# Reshaping a minibinder against OsmC

The target was the osmotically inducible protein OsmC.

Target sequence: MTQDTNPAPGTVSPAPQPGTQPALWVERTGGRRYVGRSARGGEVQLGGLDVEGTFTPGELLKIALAACTGFASDVTLARRLGDDYAATVHVAGVSDPEEDRYPVLTERLELDLSGLDDEARERLLTVVNRAVDASCTVGRTLKAGATVELTIASVSTTE

Starting binder sequence: GVARMKELEERMDPEAFFEAQLLIDEKANAYLKNPGDEEIKKEFEELFKIYMRFYRKYKAKYGKQ

Computed backbone of the complex, before any changes:
């Protein structure tokens, strides 16, 4: 039996319209492949480790932490090093094979501090560490843990 | 492998810890890509234990100035 129920173009409601609210969503595009989207037009490709051009969910979690460190430290660093300072935040962590969670996530913030003497470096690093500890939402969320709740809902794709 | 991780643990400096993270990440990825390979699994599990021991020592040494 043929299941050709494809509606005519232009008369069918499109897939969910996330752009009608400030929402995030992830759409399945194939086996172990998804596209993450934001109402602001952000886009990210997700896939398994063997899929070129994608990030796994664990990689995105780590990148979000690294970026949050960058955002939390930016004003302090730009003020001392100049608005066009360079920075790289490396991030690492592997899953505990029994618990399937990251028991440790580490970051390494790389900066050119060659123009600062030892006292100035120490002061800057103290202020930067304080800013990150106080203002990195992703880091604070990971350190405290969050409640996660899942609702599974059935929606029609033929109407 | 295991010998390299122990060597890095003996150095116990920030660069050694960074290299240890790269090494454990490499082996974790090998394990994830080869879920039925018992030898890869055993190596990763052993490395994970050593890495966690390294981390605890490293944090004790550098976690507070």
């Amino acid at each position: 039996m043929t299941q050709d129920t494809n509606p005519a173009p232009g008369t069918v409601s499109p897939a969910p319209q996330p752009g009608t609210q400030p929402a995030l969503w992830v759409e399945r595009t194939g086996g172990r492949r998804y596209v993450g989207r934001s109402a602001r037009g952000g886009e990210v490709q997700l896939g398994g480790l063997d899929v070129e051009g994608t990030f796994t969910p664990g990689e995105l979690l780590k990148i979000a932490l690294a970026a949050c460190t960058g955002f939390a430290s930016d004003v302090t660093l730009a003020r001392r090093l100049g608005d066009d300072y360079a920075a790289t935040v490396h991030v690492a962590g592997v899953s505990d094979p029994e618990e399937d969670r990251y028991p440790v996530l580490t970051e390494r913030l790389e900066l050119d501090l060659s123009g600062l003497d030892d006292e100035a470096r120490e002061r800057l690093l103290t202020v930067v560490n304080r800013a990150v500890d106080a203002s990195c939402t992703v880091g604070r969320t990971l350190k405290a843990g969050a409640t996660v709740e899942l609702t599974i809902a059935s929606v029609s794709t033929t109407e | 492998g295991v010998a390299r991780m122990k060597e890095l643990e003996e150095r116990m400096d920030p660069e050694a810890f960074f290299e240890a993270q790269l090494l454990i990440d490499e082996k974790a990825n090998a394990y994830l890509k080869n879920p039925g390979d018992e030898e890869i699994k055993k190596e990763f599990e052993e490395l994970f234990k050593i890495y966690m021991r390294f981390y605890r020592k490293y944090k004790a040494k550098y976690g507070k100035q």

Every structure and outcome described here came from computation, and none was measured in an experiment.

## 1. Q21->N + A30->L + K33->L + E45->I

With Q21->N + A30->L + K33->L + E45->I, the modelled interface improved. The starting binder could not be placed reliably on the target. In the mutant, binder N21 lay against target A92 and hydrogen-bonded to T106, while binder L33 rested on target L49 and D50. L30 and I45 made no consistent contact. N21 and L33 plausibly provided footholds, though no replacement was tested alone. This mutant became the template, the best design so far and the basis for further replacements.

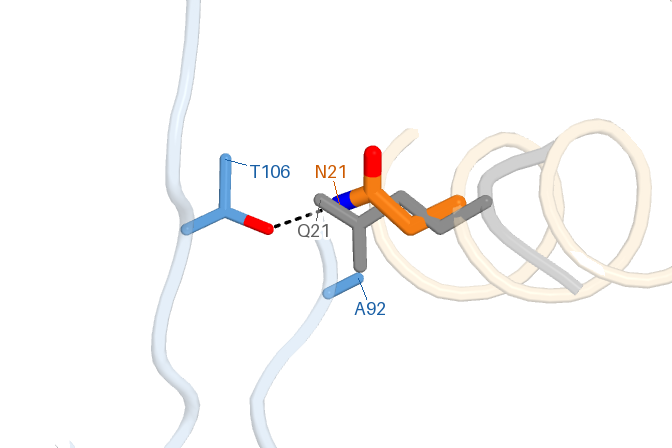
Binder Q21->N beside target A92 and T106, with the old side chain gray, the new one orange and target residues blue. Dashes in these pictures mark polar contacts in a single prediction; only those that persist from model to model count as bonds in the text.

## 2. M12->G + I24->A

M12->G + I24->A was far superior by the score. Binder position 12, in a loop, had no lasting target contact before or after. On helix 2, A24 touched target V94 as isoleucine had. Binder F17 newly reached target V104 and F18 reached V91 and A92, while M52 left V104. The smaller alanine may have let the helix settle closer, but a contribution from glycine could not be excluded. Both replacements entered the template.

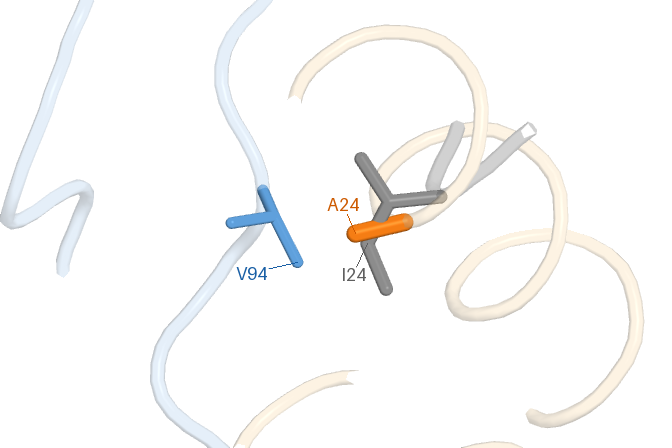
Binder I24->A next to target V94.

## 3. L33->A

The modelled interface deteriorated with L33->A. Leucine on binder helix 2 had covered the target loop residues L49 and D50, whereas alanine kept no stable contact. Binder F18 also lost target A92. This lone replacement suggested that position 33 needed enough nonpolar length to reach that loop, and the template kept leucine.

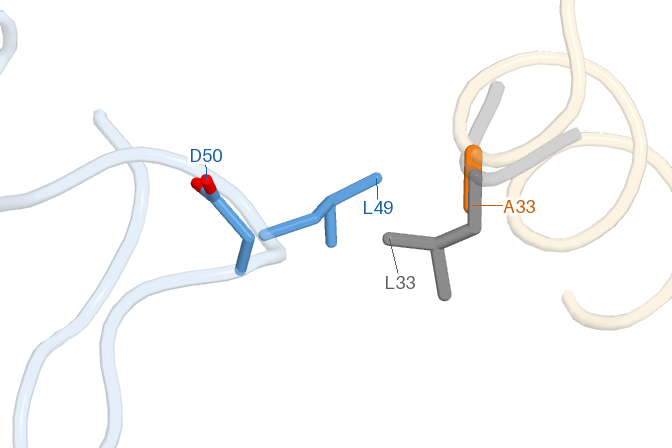
Binder L33->A with target L49 and D50.

## 4. E15->R + F17->E + A24->G + D25->P

E15->R + F17->E + A24->G + D25->P was computed to be highly unfavorable, and no dependable binding position remained. In the template, binder E15 and D25 had formed salt bridges with target R108 and K62, F17 had lain on V104 and T106, and A24 on V94. The mutant removed both acids and put a charge on a nonpolar contact. Glycine and proline probably also destabilized helix 2. The replacements were discarded together.

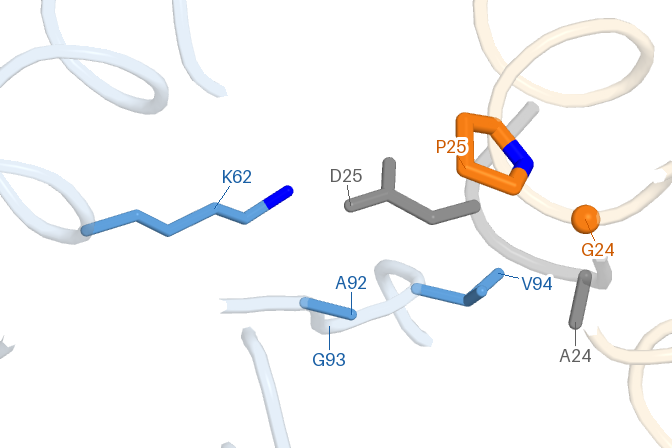
Binder D25->P and A24->G near target K62, A92, G93 and V94.

## 5. F18->K + Y55->V

F18->K + Y55->V proved far inferior by the score and was dropped. Binder F18 had spread across two target strands, H90 to A92 and T106 to R108. Lysine found a salt bridge with target E110 but, of that patch, retained only R108, a like charge. Binder V55 still touched target V104, as tyrosine had. Despite some new contacts elsewhere, binder N21 lost its hydrogen bonds to the target backbone at A92 and V94. Losing the broad ring seemed the likelier cause.

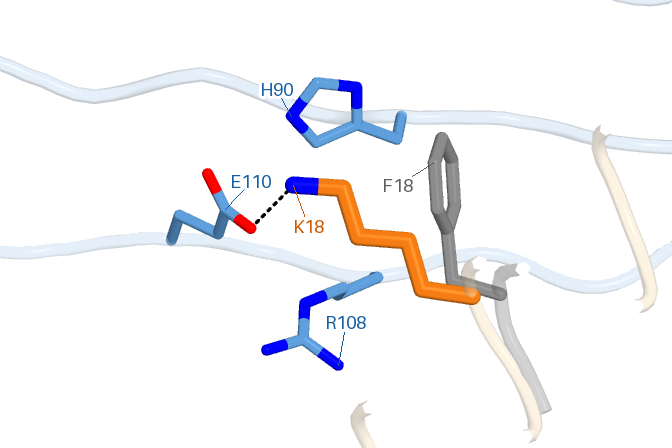
Binder F18->K with target H90, R108 and E110, the old binder superimposed on the new pose.

## 6. F18->Y + L22->M

F18->Y + L22->M made the modelled interface deteriorate sharply. Of the surface that binder F18 had covered, tyrosine kept only target R108, and binder M22 gave up leucine's contact with target A92. Binder D25 and Y31 gained contacts, but N21 again lost its bonds to target A92 and V94. The added hydroxyl may have been hard to accommodate, although methionine could have shared the blame. The template was unchanged.

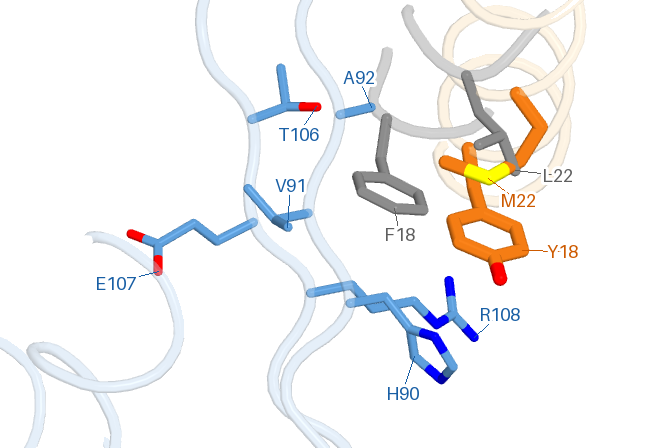
Binder F18->Y and L22->M facing target H90, V91, A92, T106, E107 and R108.

## 7. F48->A + Y51->W

The computation found F48->A + Y51->W strongly unfavorable, leaving the binder's placement uncertain. On binder helix 3, F48 had nestled among the target loop residues V94, D96, P97 and P103, and Y51 had touched V94 and V104. Alanine probably left a gap, and tryptophan may have crowded the neighboring space. Neither was kept.

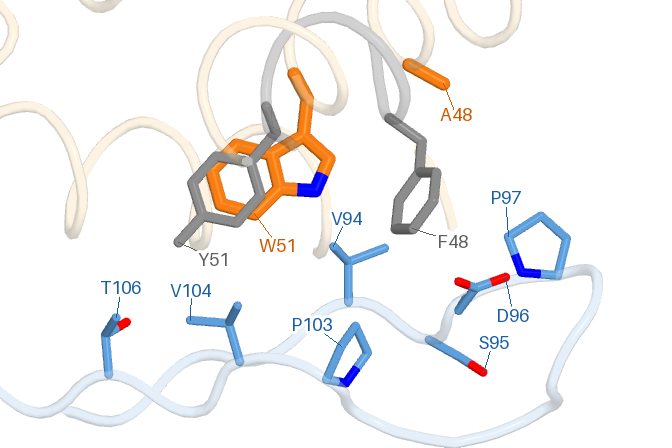
Binder F48->A and Y51->W with target V94 to P97, P103, V104 and T106.

## 8. L32->M + F48->Y

By the score, L32->M + F48->Y was markedly inferior. Binder M32 touched target L49 just as leucine had. Binder Y48 stayed on target V94, D96 and P97 and added a hydrogen bond to D96, but lost P103. Meanwhile binder N21 lost its bonds to the target backbone at A92, V94 and V104. The hydroxyl may have shifted the binder, gaining a local bond at the expense of better ones. The mutant was set aside.

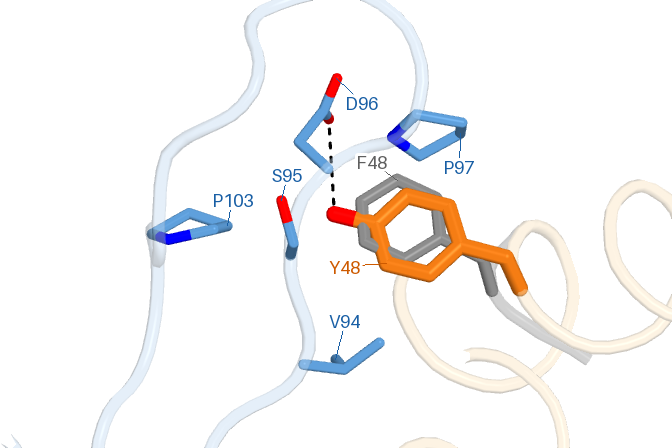
Binder F48->Y against target V94, S95, D96, P97 and P103.

## 9. N21->Y + L22->T

The modelled interface deteriorated greatly under N21->Y + L22->T, so the template stood. Binder N21 had hydrogen-bonded to target T106 and to the backbone of A92, V94 and V104. Tyrosine still leaned on A92 and T106 but made none of those bonds. Binder T22 lost leucine's contact with target A92, and F18 slipped off V91 and A92. Asparagine's short amide, which both donates and accepts hydrogen bonds, appeared well matched to this exposed backbone.

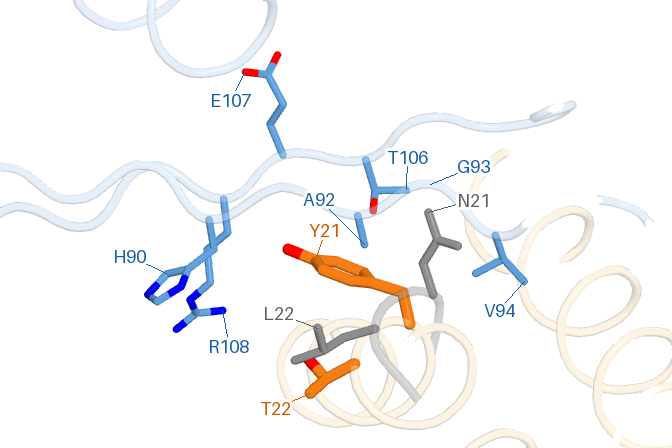
Binder N21->Y and L22->T with target H90, A92 to V94 and T106 to R108.

## 10. N29->L + L33->V + F48->R + Y51->D

N29->L + L33->V + F48->R + Y51->D came out as very unfavorable, with no credible modelled complex, and was rejected. Binder N29 and L33 had both touched target L49, while F48 and Y51 had covered V94 and the nearby P97, P103 and V104. Placing charges against this largely nonpolar surface was probably costly, since charged groups resist leaving water. The shorter valine might also have fallen short of target L49.

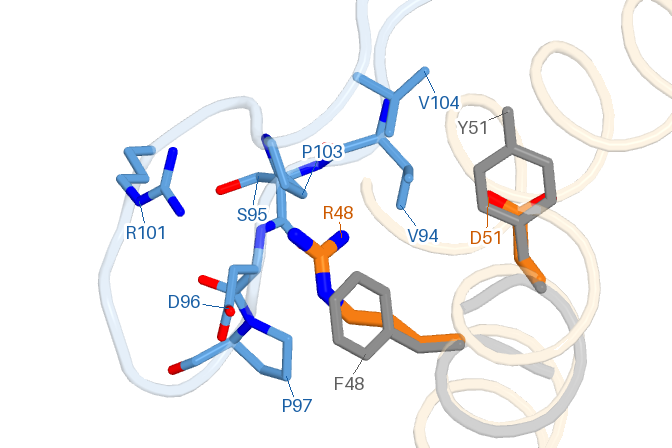
Binder F48->R and Y51->D with target V94 to P97, R101, P103 and V104, the mutant overlaid on the template's pose.

## 11. F18->H + N21->M + F44->W + M52->V

F18->H + N21->M + F44->W + M52->V was also far inferior by the score, and the binder could not be positioned with confidence. Histidine was smaller and more polar than binder F18, and methionine could not reproduce the hydrogen bonds of N21. On helix 3, F44 had touched target V94 and P97, and M52 had touched P103. The helix 2 replacements were plausible culprits, but their effects could not be separated from the others. None was carried forward.

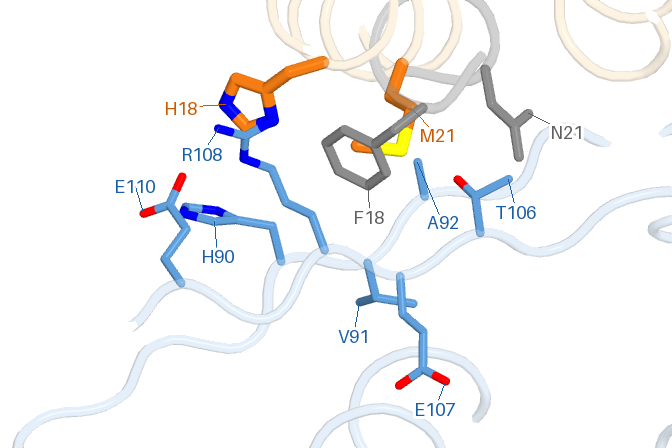
Binder N21->M and F18->H near target H90 to A92, T106 to R108 and E110.

## 12. D25->E + Y51->F

D25->E + Y51->F improved the modelled interface and became the template. Binder E25 preserved aspartate's salt bridge with target K62, its hydrogen bond to the G93 backbone and its contacts with G93 and V94. Binder F51 stayed on target V94 and V104. These unchanged contacts did not explain the gain. A longer acid might have reached lysine more easily, or a ring without a hydroxyl might have suited the valines better.

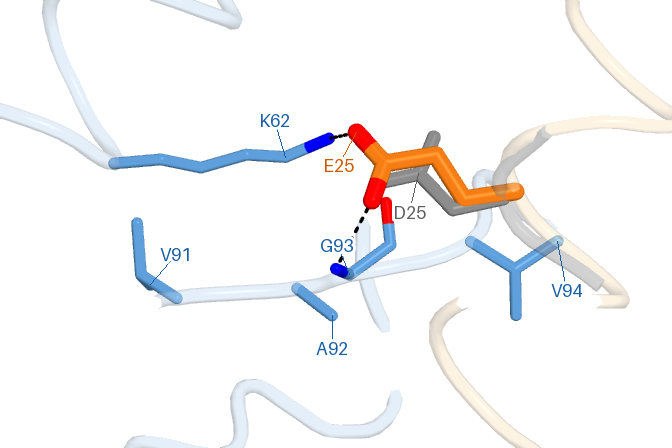
Binder D25->E with target K62 and V91 to V94.

## 13. L22->Y + A28->I + F44->L + F48->H

With L22->Y + A28->I + F44->L + F48->H, the modelled interface deteriorated severely and no trustworthy arrangement emerged. Binder L22 had rested on target A92, and A28 had only grazed V94, so larger residues may have crowded helix 2. Leucine and histidine probably covered the target loop around V94 and P97 less well than binder F44 and F48 had. The template kept all its residues.

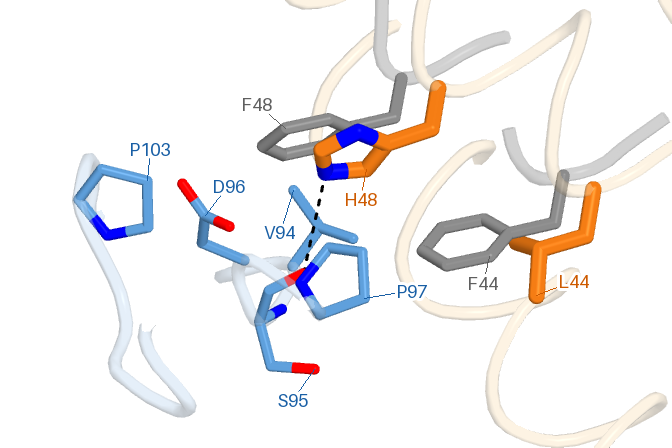
Binder F48->H and F44->L beside target V94 to P97 and P103.

## 14. F44->W

On its own, F44->W was computed to be favorable. Binder F44 had touched target V94 and P97. Tryptophan exchanged V94 for S95, kept P97 and hydrogen-bonded to the S95 backbone, which its ring NH made possible. Binder F48 also gained target S95, and M52 regained V104. W44 joined the template. It had also been present in mutant 11, showing how a useful replacement could be masked by its companions.

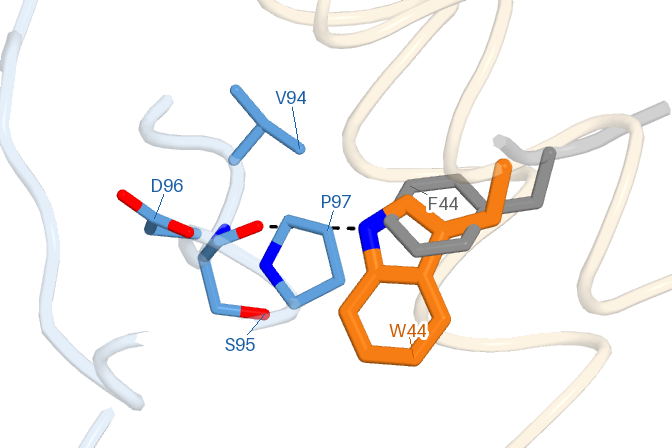
Binder F44->W with target V94, S95, D96 and P97.

## 15. F17->L + I45->V

The mutant F17->L + I45->V was superior by the score, and both replacements were adopted. Binder L17 retained target T106 but gave up phenylalanine's contact with V104. Binder V45 lay on target P97, as I45 had come to do. No new contact accounted for the improvement, though smaller nonpolar side chains may have eased the fit.

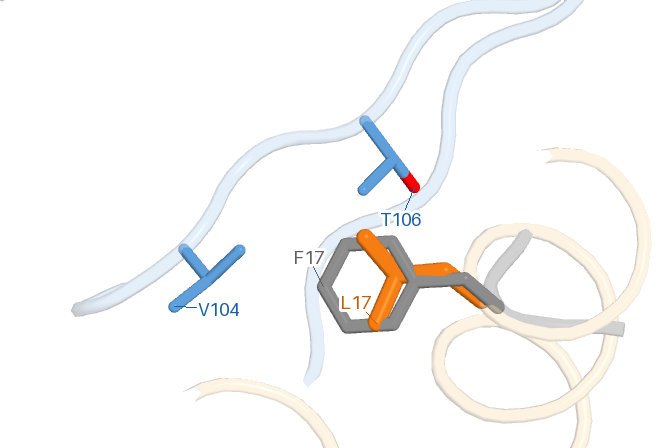
Binder F17->L near target V104 and T106.

## 16. E15->M

E15->M left the modelled interface essentially unchanged. Binder E15 had formed a salt bridge with target R108, and methionine lay against that arginine instead. The charge pair therefore seemed dispensable, perhaps because nonpolar contact compensated for it. The template retained glutamate.

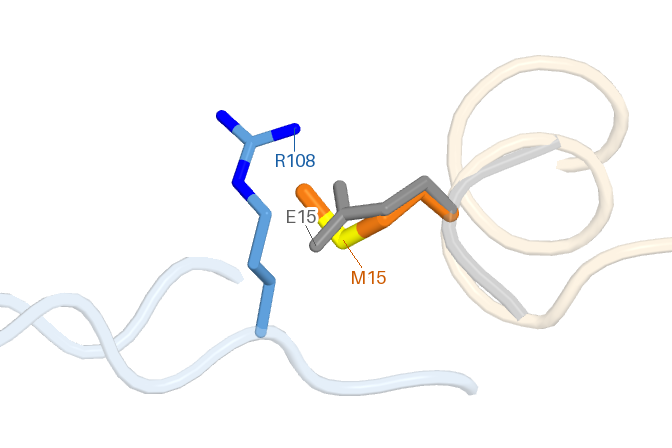
Binder E15->M next to target R108.

## 17. A24->P + A28->G

A24->P + A28->G was computed to be deeply unfavorable, yielding no reliable complex, and was not kept. Binder A24 had sat against target V94, while A28 had just brushed V94 and S95. Proline lacks the backbone NH that a helix relies on, and glycine adds flexibility, so the pair probably disrupted helix 2 where it crossed the target.

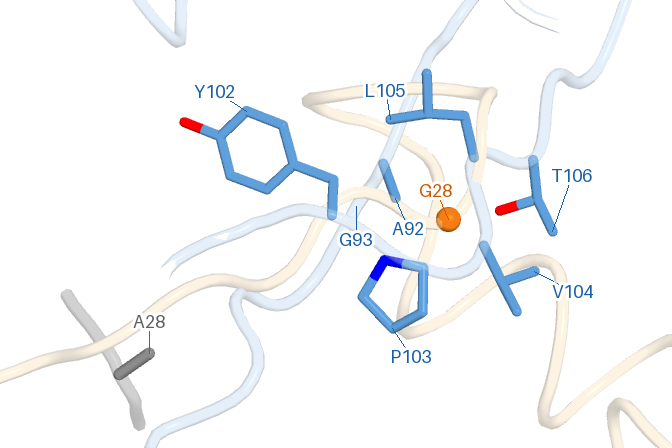
Binder A28->G with target A92, G93 and Y102 to T106, the mutant superimposed on the template's pose.

## What the predictions favored against OsmC

Mutant 15 was the best design overall, far superior to the start by the score and with a confidently predicted interface. It carried M12->G + F17->L + Q21->N + I24->A + D25->E + A30->L + K33->L + F44->W + E45->V + Y51->F.

Final binder sequence: GVARMKELEERGDPEALFEANLLAEEKANLYLLNPGDEEIKKEWVELFKIFMRFYRKYKAKYGKQ

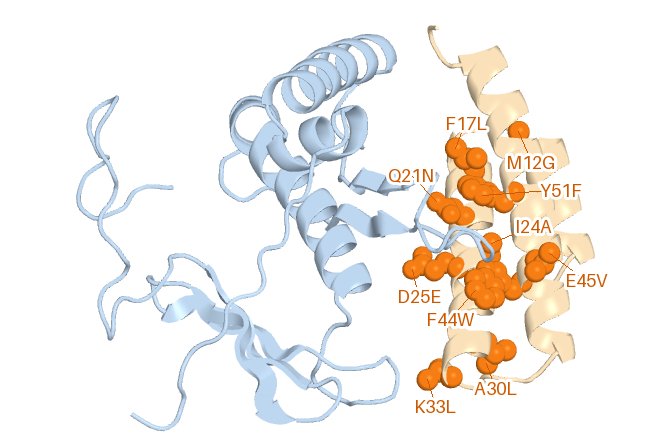
The whole final complex, with the target pale blue, the binder pale orange and side chains that differ from the start as orange spheres.

On binder helix 2, the predictions favored phenylalanine at 18 across the target strands, asparagine at 21 for the backbone of target A92, V94 and V104, and an acid at 25 facing target K62. Alanine suited binder positions 24 and 28, close to target V94. Leucine served at 17 and 22, and at 32 and 33 against target L49. Position 15 accepted either glutamate or methionine.

On binder helix 3, they favored nonpolar cover for the target loop from V94 to V104: tryptophan at 44, which also bonded to the target S95 backbone, valine at 45 and phenylalanine at 48 and 51, supported by M52 and Y55.

The predictions disfavored shortening binder L33 to alanine. They also went against mutants that put proline or glycine in the middle of helix 2, removed the amide at 21, or brought charged or more polar groups to 18 and 48, even tyrosine. Those warnings came from combined replacements, so each was less certain than the single-replacement results at 15, 33 and 44.